A tryptophan on a helix near the N terminus, with a tyrosine next in line, is the most distinctive residue of this binding site. The target is a protein adenylyltransferase from Methanopyri, and the binder is a nanobody of 114 residues. All structures and binding outcomes here are computed, not measured.

Target sequence: MSRGDVPDWYVKYLRRRYRLFLEYVRRWRYWVRRIAEVIRERVDPRAEVIVFGSVVKGRATGGSDVDVLVVTERARELRPHEVAGIVEEELDLPEDHPFEFHLTTPEGFETRWRRFLDEYERVG

Starting nanobody: QVQLQESGGGLVQAGGSLRLSCAASGSTRSIAVAGWYRQAPGKQREFVAISNDAESHAAGSVKGRFTISRDNAKNTVYLQMNSLEPEDTAVYYCNVFLGFGSYWGQGTQVTVSA

Predicted starting complex, target first:
Amino acid sequence: MSRGDVPDWYVKYLRRRYRLFLEYVRRWRYWVRRIAEVIRERVDPRAEVIVFGSVVKGRATGGSDVDVLVVTERARELRPHEVAGIVEEELDLPEDHPFEFHLTTPEGFETRWRRFLDEYERVG
Amino acid sequence: QVQLQESGGGLVQAGGSLRLSCAASGSTRSIAVAGWYRQAPGKQREFVAISNDAESHAAGSVKGRFTISRDNAKNTVYLQMNSLEPEDTAVYYCNVFLGFGSYWGQGTQVTVSA
């Protein structure tokens, strides 16, 4: 792919993304364990935390995010961005971190998500 | 699941215009950066145009003829292509960053006849 004509702000954008990739995407298991601890402490001690997508399949690239599904009864009252905010504050994550938070109830997991997920990892 | 729907390609005579569209669905995240790239047979994919919320930029070979724009309410990116030349014939791909994740469209054929 030819890159010779792109503006400077895009080059800087890509460089930052590469640094975030090295810290968060390549080390995703370390970070999702920390994320799960925060969620169980601050949101719901009975929550299941599930990672899916390219990182679990071992095919993550520089464009990959880390999909985190939080299974909790509190999904009836909380929005994904609220859970993300709690995690972001507790772990001091940068605004442009690669973790994508999804939220569902145990019922929603069984009726909607389980059939969608092929490879995933529970965070214990 | 994020999906990108590209449309607007086709066959056009030299001097004509086309408008390509790339609509993102399946994410609550906004488009941070979006771009258009193209690939002619036997060549590497090349940059065409790119934008963020504040500014846009087009490759020198299409500057003045192609304009990238977006409609944030529809999570859609456009490429207006004017004064088309046979050398613009290629498969055009959109690339969007939704939050951190990067996604590519399936490609749309543009064919410019003499």
């Amino acid at each position: 792919m030819s890159r010779g004509d792109v503006p400077d702000w895009y080059v800087k954008y890509l460089r930052r993304r590469y640094r975030l990739f090295l810290e968060y995407v390549r080390r995703w298991r370390y970070w999702v364990r920390r994320i799960a601890e925060v969620i169980r402490e601050r949101v719901d001690p009975r929550a299941e935390v599930i990672v899916f997508g390219s990182v679990v399949k071992g095919r993550a690239t520089g464009g990959s995010d880390v999909d985190v599904l939080v299974v909790t009864e509190r999904a009836r009252e909380l929005r994904p961005h609220e859970v993300a905010g709690i995690v972001e504050e507790e772990l001091d994550l940068p605004e442009d971190h690669p973790f994508e938070f999804h939220l569902t109830t145990p019922e929603g997991f069984e009726t909607r998500w389980r059939r969608f997920l092929d490879e995933y990892e529970r965070v214990g | 699941q994020v999906q990108l729907q590209e449309s607007g390609g086709g066959l056009v005579q030299a001097g004509g215009s086309l408008r390509l569209s790339c609509a993102a669905s399946g994410s609550t995240r906004s488009i941070a950066v979006a771009g258009w790239y193209r690939q002619a047979p036997g060549k590497q994919r090349e940059f065409v145009a790119i934008s963020n919320d504040a500014e846009s930029h087009a490759a020198g070979s299409v500057k003045g003829r192609f304009t990238i724009s977006r409609d944030n309410a529809k999570n859609t990116v456009y490429l207006q292509m004017n004064s088309l030349e046979p050398e613009d014939t290629a498969v055009y791909y959109c690339n969007v960053f939704l939050g951190f994740g990067s996604y590519w469209g399936q490609g749309t054929q543009v064919t410019v006849s003499a």

Numbering runs sequentially along each chain and follows no antibody scheme. In the starting model, the nanobody's CDR2 gathers around that tryptophan, target W9, while binder V33 and F97 lie against target Y10 and Y13. Binder F100, in CDR3, sits in a pocket between the target's helical residues R17, L20 and V25 and its loop residues S64, D65, H97 and P98. In CDR1, R29 forms a salt bridge with target E100. Each round alters the running best, which at first is this design.

Round 1 makes the substitution G101L in CDR3, and the variant, modelled with the target, is seemingly a weaker binder. The glycine only grazes target G63 and D65. Leucine rests against target G63 and S64, but the backbone hydrogen bond between binder S102 and target G63 disappears. In this setting, the added packing may not repay the lost bond. G101 stays.

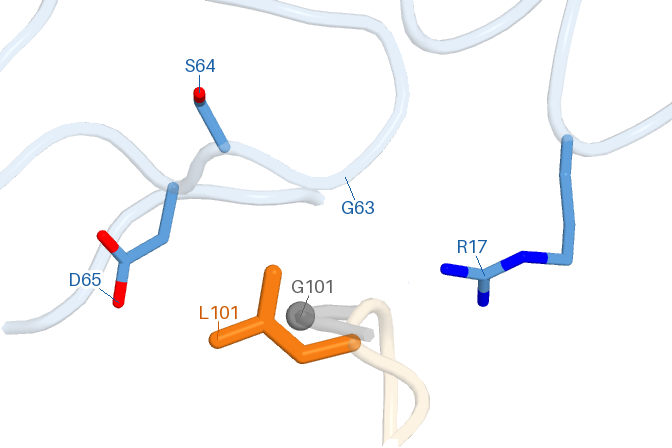
G101L beside target R17, G63, S64 and D65, with the old side chain gray, the new one orange and target residues blue. Here and below, any dashes link polar atoms that lie close in one sampled model; the description keeps to bonds found in a majority of the models.

Round 2 assesses R29H in CDR1; the variant is predicted to bind less strongly than the running best. Histidine hydrogen-bonds to the backbone of target H97 and F99 but gives up the salt bridge to target E100. Framework contacts with target D5 and V6 also go. A short, mostly neutral ring is probably a poor replacement for arginine opposite a carboxylate, and R29 is kept.

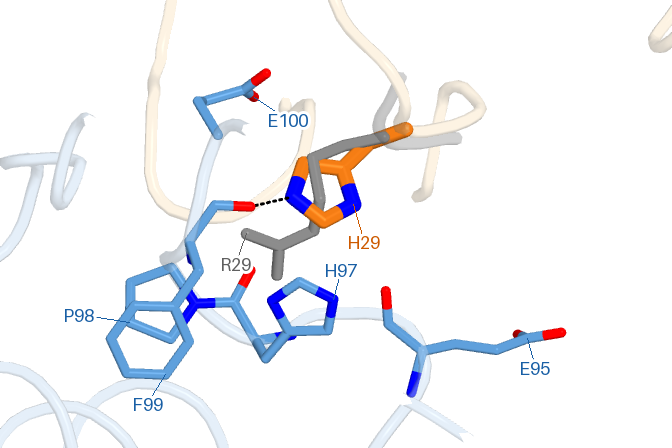
R29H near target E95, H97, F99 and E100, with the old binder laid onto the new pose.

In round 3, owing to S51M and N52I in CDR2, the modelled complex weakens sharply. Beforehand, N52 lies against target W9 and S51 just reaches it. The variant has no reliable placement on the target, so its contacts cannot be read. Crowding near the tryptophan is plausible, but neither substitution can be blamed separately. Both are dropped.

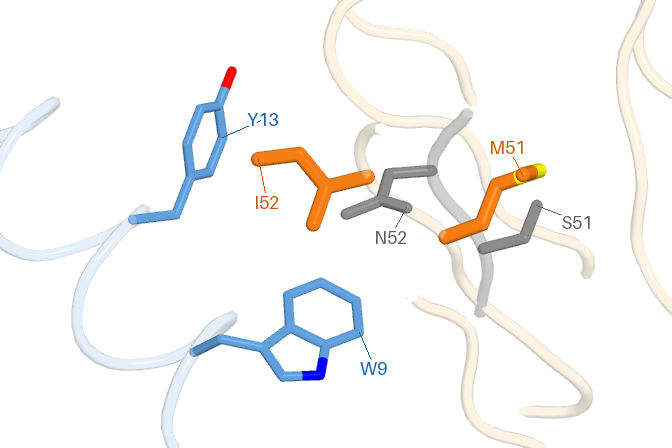
S51M and N52I with target W9 and Y13.

Round 4 evaluates F97W with F100T in CDR3, a pair that hurts predicted binding. The nanobody adopts a different pose, in which its residue 97 leaves target Y10, Y13 and R17 for R15, Y18 and R19. Where F100 filled the pocket, threonine makes no lasting contact. Losing that anchor could explain the shift, although the larger ring at 97 may contribute. The starting design remains the running best.

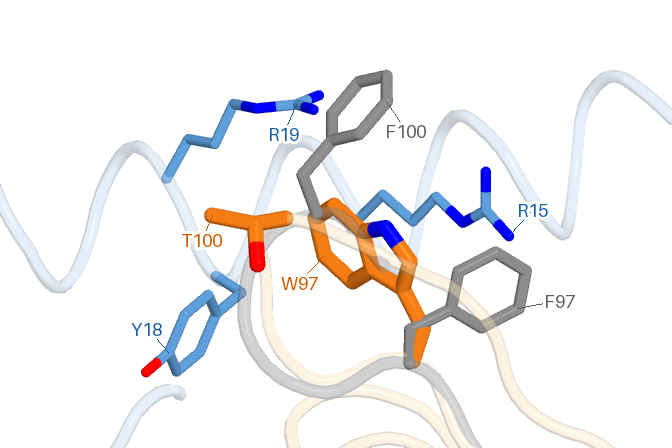
F97W and F100T with target R15, Y18 and R19, the old binder laid onto the new pose.

Round 5 brings T28R in CDR1, and this variant is expected to bind more strongly than the running best. Neither threonine nor arginine holds a steady contact with the target here, so the contacts do not explain the gain. R28 is carried forward.

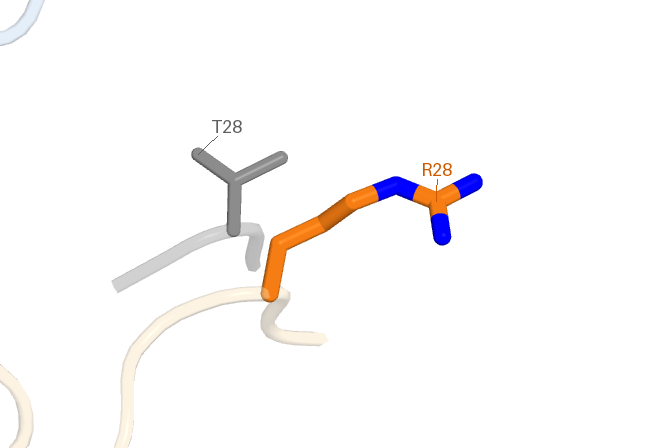
T28R, with no target residue close enough to be drawn.

Round 6 combines E55G in CDR2 with N95V and F100Y in CDR3, and the modelled variant appears a far weaker binder. In the running best, E55 leans on target W9, N95 skims target Y10, and F100 occupies the pocket, where it now also touches target F21. No dependable pose emerges after the change. Lost packing on W9 or an extra hydroxyl in the pocket might matter, but the effects cannot be separated. None of the three is kept.

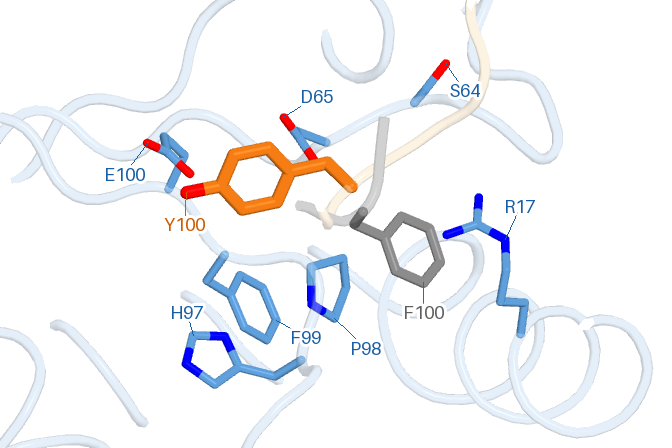
F100Y laid onto the earlier pose, among target R17, S64, D65, H97 and P98.

Round 7 tests I50E in CDR2 with F100R and G101N in CDR3; the variant is computed to bind far less strongly than the running best. Before the change, I50 covers target P7, W9 and Y10, F100 fills the pocket, and the G101 backbone hydrogen-bonds to target D65. The variant cannot be placed with confidence. Putting charges into two largely nonpolar contacts is a likely cost, since buried charges must shed water. The set is discarded.

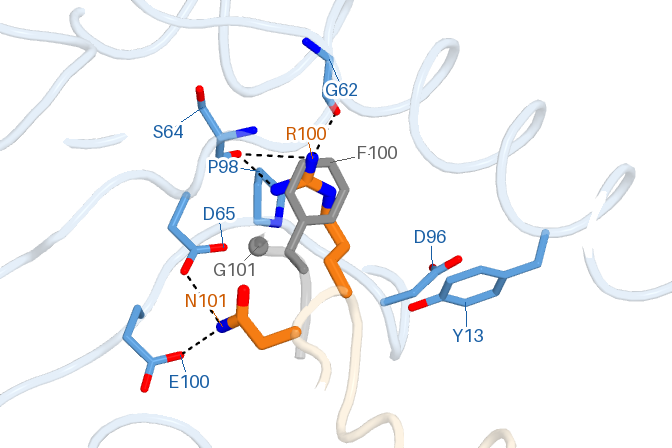
F100R and G101N near target Y13, S64, D65, D96 and E100.

In round 8, with H57I in CDR2 and F100V in CDR3, the predicted complex becomes much weaker. H57 ordinarily rests on target P7 and hydrogen-bonds to the backbone of target D5. The variant's pose is unresolved, so we reason from chemistry: an isoleucine side chain cannot make that bond, and valine is probably too short to span the pocket. Neither is retained.

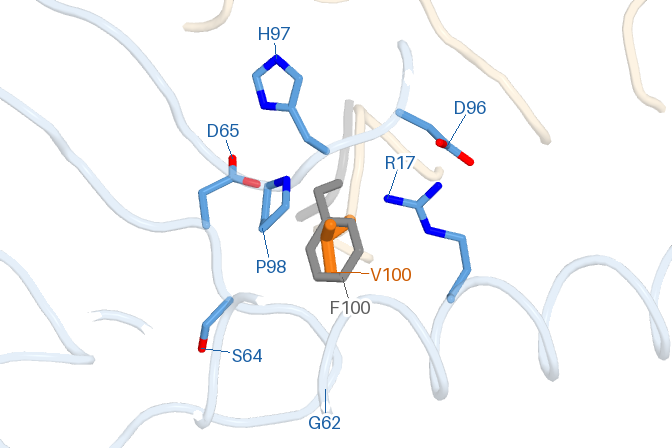
F100V with target R17, G62, S64, D65, H97 and P98.

Round 9 evaluates N52T alone in CDR2, which hurts binding in the model. Threonine touches target W9 as asparagine did, and binder Y37 and E55 even gain hydrogen bonds to target Y10 and W9, respectively. The contacts do not account for the loss, a reminder that extra hydrogen bonds need not mean a better design. N52 stays.

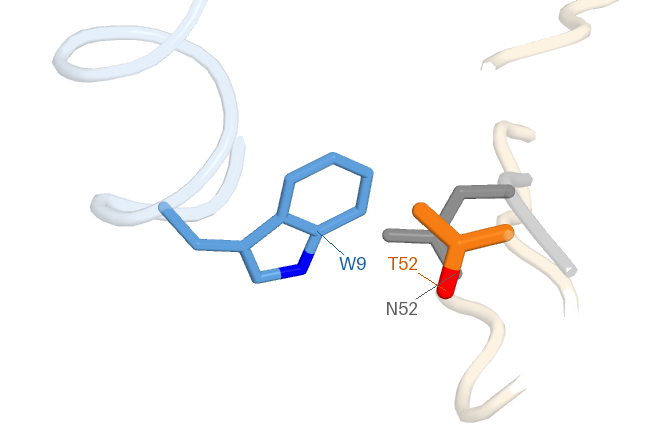
N52T beside target W9.

Round 10 pairs S30R in CDR1 with E55N in CDR2, and the variant is expected to show stronger binding than the running best. Residue 30 has no stable target contact before or after, and N55 keeps the packing on target W9. The changes lie elsewhere: binder R29 adds hydrogen bonds to the backbone of target E95, H97 and F99, while binder F47 leaves target D5 and V6 and binder F97 leaves target Y10. A better seated CDR1 may be the reason, though neither substitution earns the credit alone. Both are carried forward.

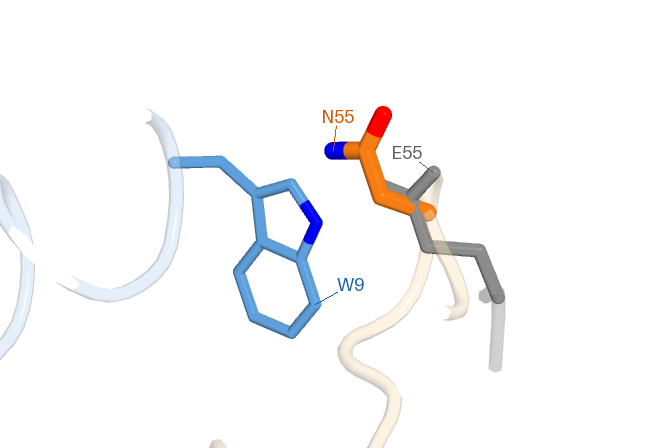
E55N beside target W9.

Round 11 makes F100E in CDR3, and this variant, modelled in complex, looks a far weaker binder. Phenylalanine contacts target R17, L20, F21, V25, G62, S64 and P98; with glutamate, no trustworthy pose is found. This single substitution isolates the position. Despite the nearby arginine, the pocket apparently needs a broad nonpolar surface that a carboxylate cannot supply. F100 is kept.

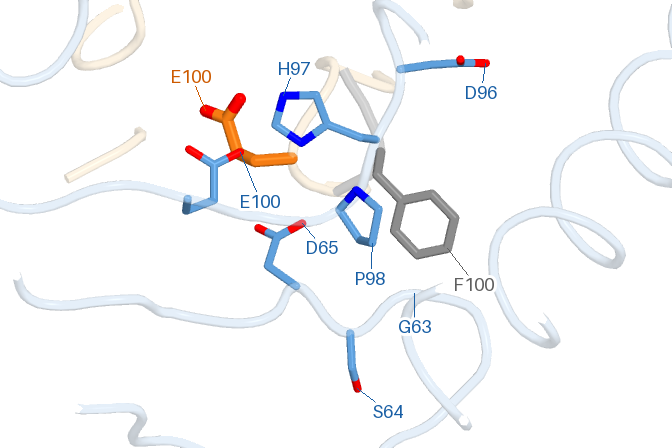
F100E laid onto the earlier pose, near target S64, D65, D96, H97 and P98.

Round 12 assesses the reversal R28T in CDR1 together with F97V in CDR3; the variant is predicted to bind about as strongly as the running best. By now R28 rests on target H81, close to the like charge of target R79. Threonine instead nestles against target P80, H81, A84 and F101 and hydrogen-bonds to target E100. Meanwhile, valine scarcely reaches target Y13 and R17, which F97 covered. Gains in one loop may offset losses in the other. The running best is unchanged.

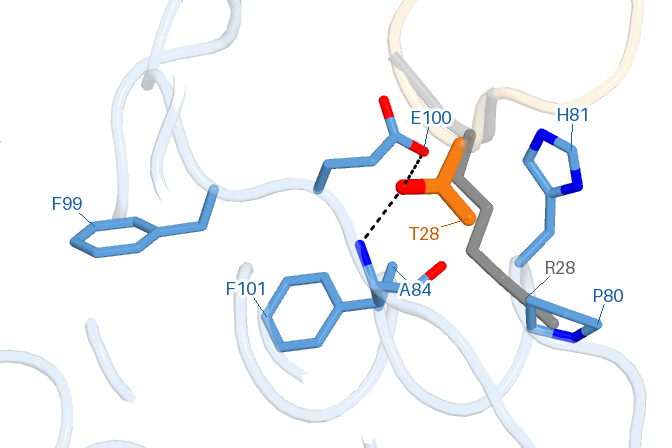
R28T with target P80, H81, A84, E100 and F101, the old binder laid onto the new pose.

In round 13, owing to R29N, S51L and F100Y, one in each CDR, the computed complex weakens. Asparagine loses the arginine's salt bridge to target E100 and its bonds to the neighbouring target backbone. Leucine, like serine, only brushes target W9. Tyrosine occupies the pocket and hydrogen-bonds to the backbone of target G62, so this ring can fit. The loss at binder position 29 is the most visible suspect, but it is not isolated. All three are dropped.

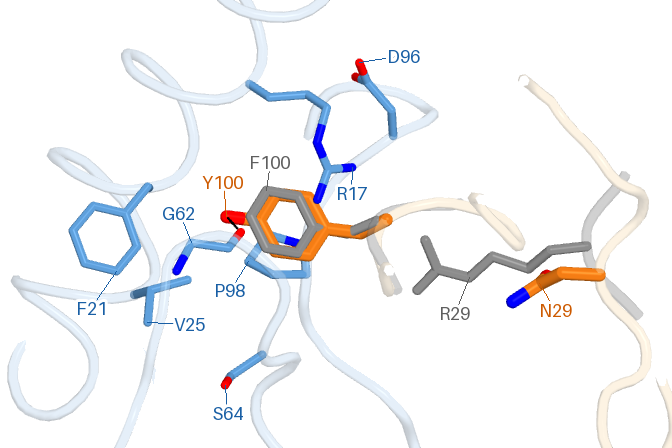
F100Y and R29N with target R17, F21, V25, G62, S64 and P98.

Round 14 evaluates A32I in CDR1 with F100W and G101L in CDR3, which together greatly help predicted binding. Isoleucine keeps alanine's contact with target Y13 and extends to target E95. Tryptophan preserves the backbone hydrogen bond to target R17, spreads across the pocket to D65 and H97, and adds a hydrogen bond to the backbone of target S64. Its indole offers both a wide face and a donor, which phenylalanine's ring lacks.

L101 trades glycine's backbone bond to target D65 for packing on target D65 and E100. Recall that G101L alone fares worse in round 1: either its value depends on its surroundings, or the other substitutions outweigh its cost. All three enter the running best.

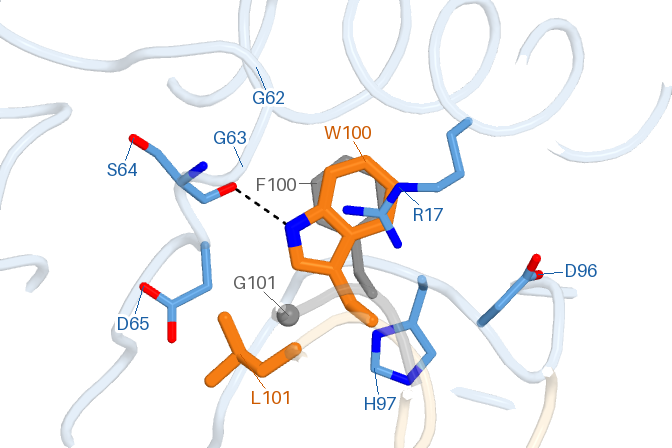
F100W and G101L among target R17, G62, S64, D65 and H97.

Round 15 introduces S51W in CDR2, and the variant is expected to show far weaker binding than the running best. Serine makes only glancing contact with target W9, and the tryptophan variant finds no convincing pose. A bulky residue here may distort the loop, which would fit the setbacks involving methionine and leucine at this position. S51 stays.

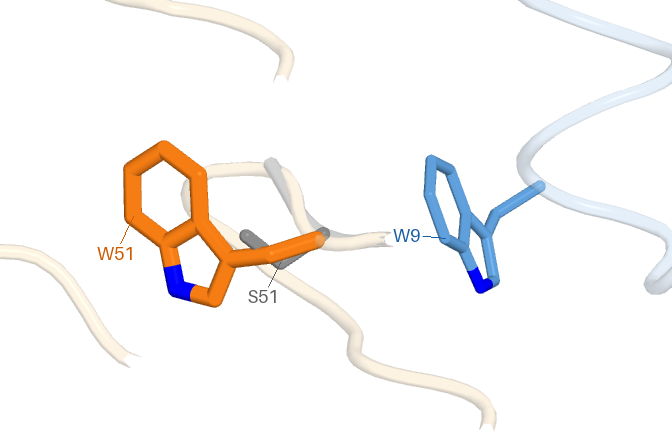
S51W laid onto the earlier pose, beside target W9.

Round 16 joins R30S in CDR1 to I50R in CDR2, and the modelled variant is seemingly a much weaker binder. In the running best, R30 now forms a salt bridge with target E95, and I50 lies against target M1, W9 and Y10. The variant's placement is too uncertain to interpret. Removing the bridge and pushing a charge into a nonpolar patch could both contribute, and neither substitution is kept.

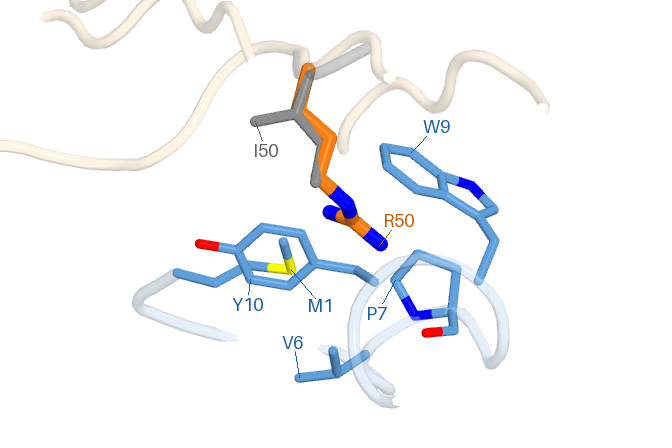
I50R laid onto the earlier pose, with target M1, V6, P7, W9 and Y10.

The best design overall comes from round 14 and carries T28R, S30R, A32I, E55N, F100W and G101L. It is predicted to bind far better than the starting nanobody, with a confidently modelled interface.

Final nanobody: QVQLQESGGGLVQAGGSLRLSCAASGSRRRIIVAGWYRQAPGKQREFVAISNDANSHAAGSVKGRFTISRDNAKNTVYLQMNSLEPEDTAVYYCNVFLGWLSYWGQGTQVTVSA

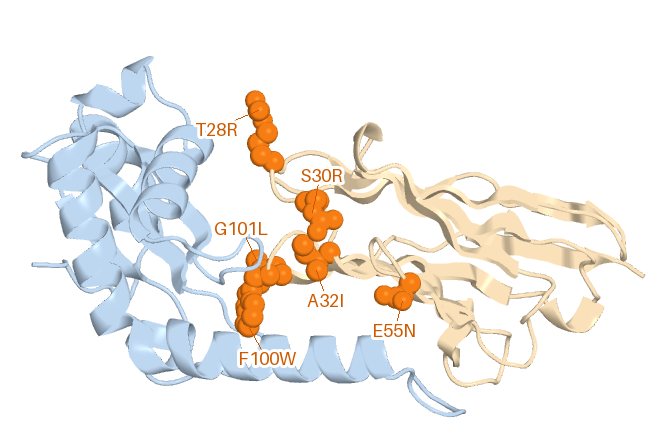
The whole final complex, with the target pale blue, the binder pale orange and side chains that differ from the start as orange spheres.

What does this target want from a binder? The predictions favor a large aromatic side chain at binder position 100, filling the pocket lined by target R17, L20, F21 and P98. The best version is tryptophan accompanied by binder I32 and L101, a combination supported only as a group. They also favor a positively charged CDR1, with R29 paired to target E100, R30 paired to target E95, and R28 helpful for less clear reasons. Around target P7, W9 and Y10, the preferred binder keeps a hydrophobic I50, a small S51, asparagines at 52 and 55, and H57 bonded to the backbone of target D5.

The predictions argue against charged or small residues at binder position 100, charge at 50 and bulk at 51, although much of that evidence comes from combined substitutions. They likewise discourage giving up the arginine at 29 or the asparagine at 52.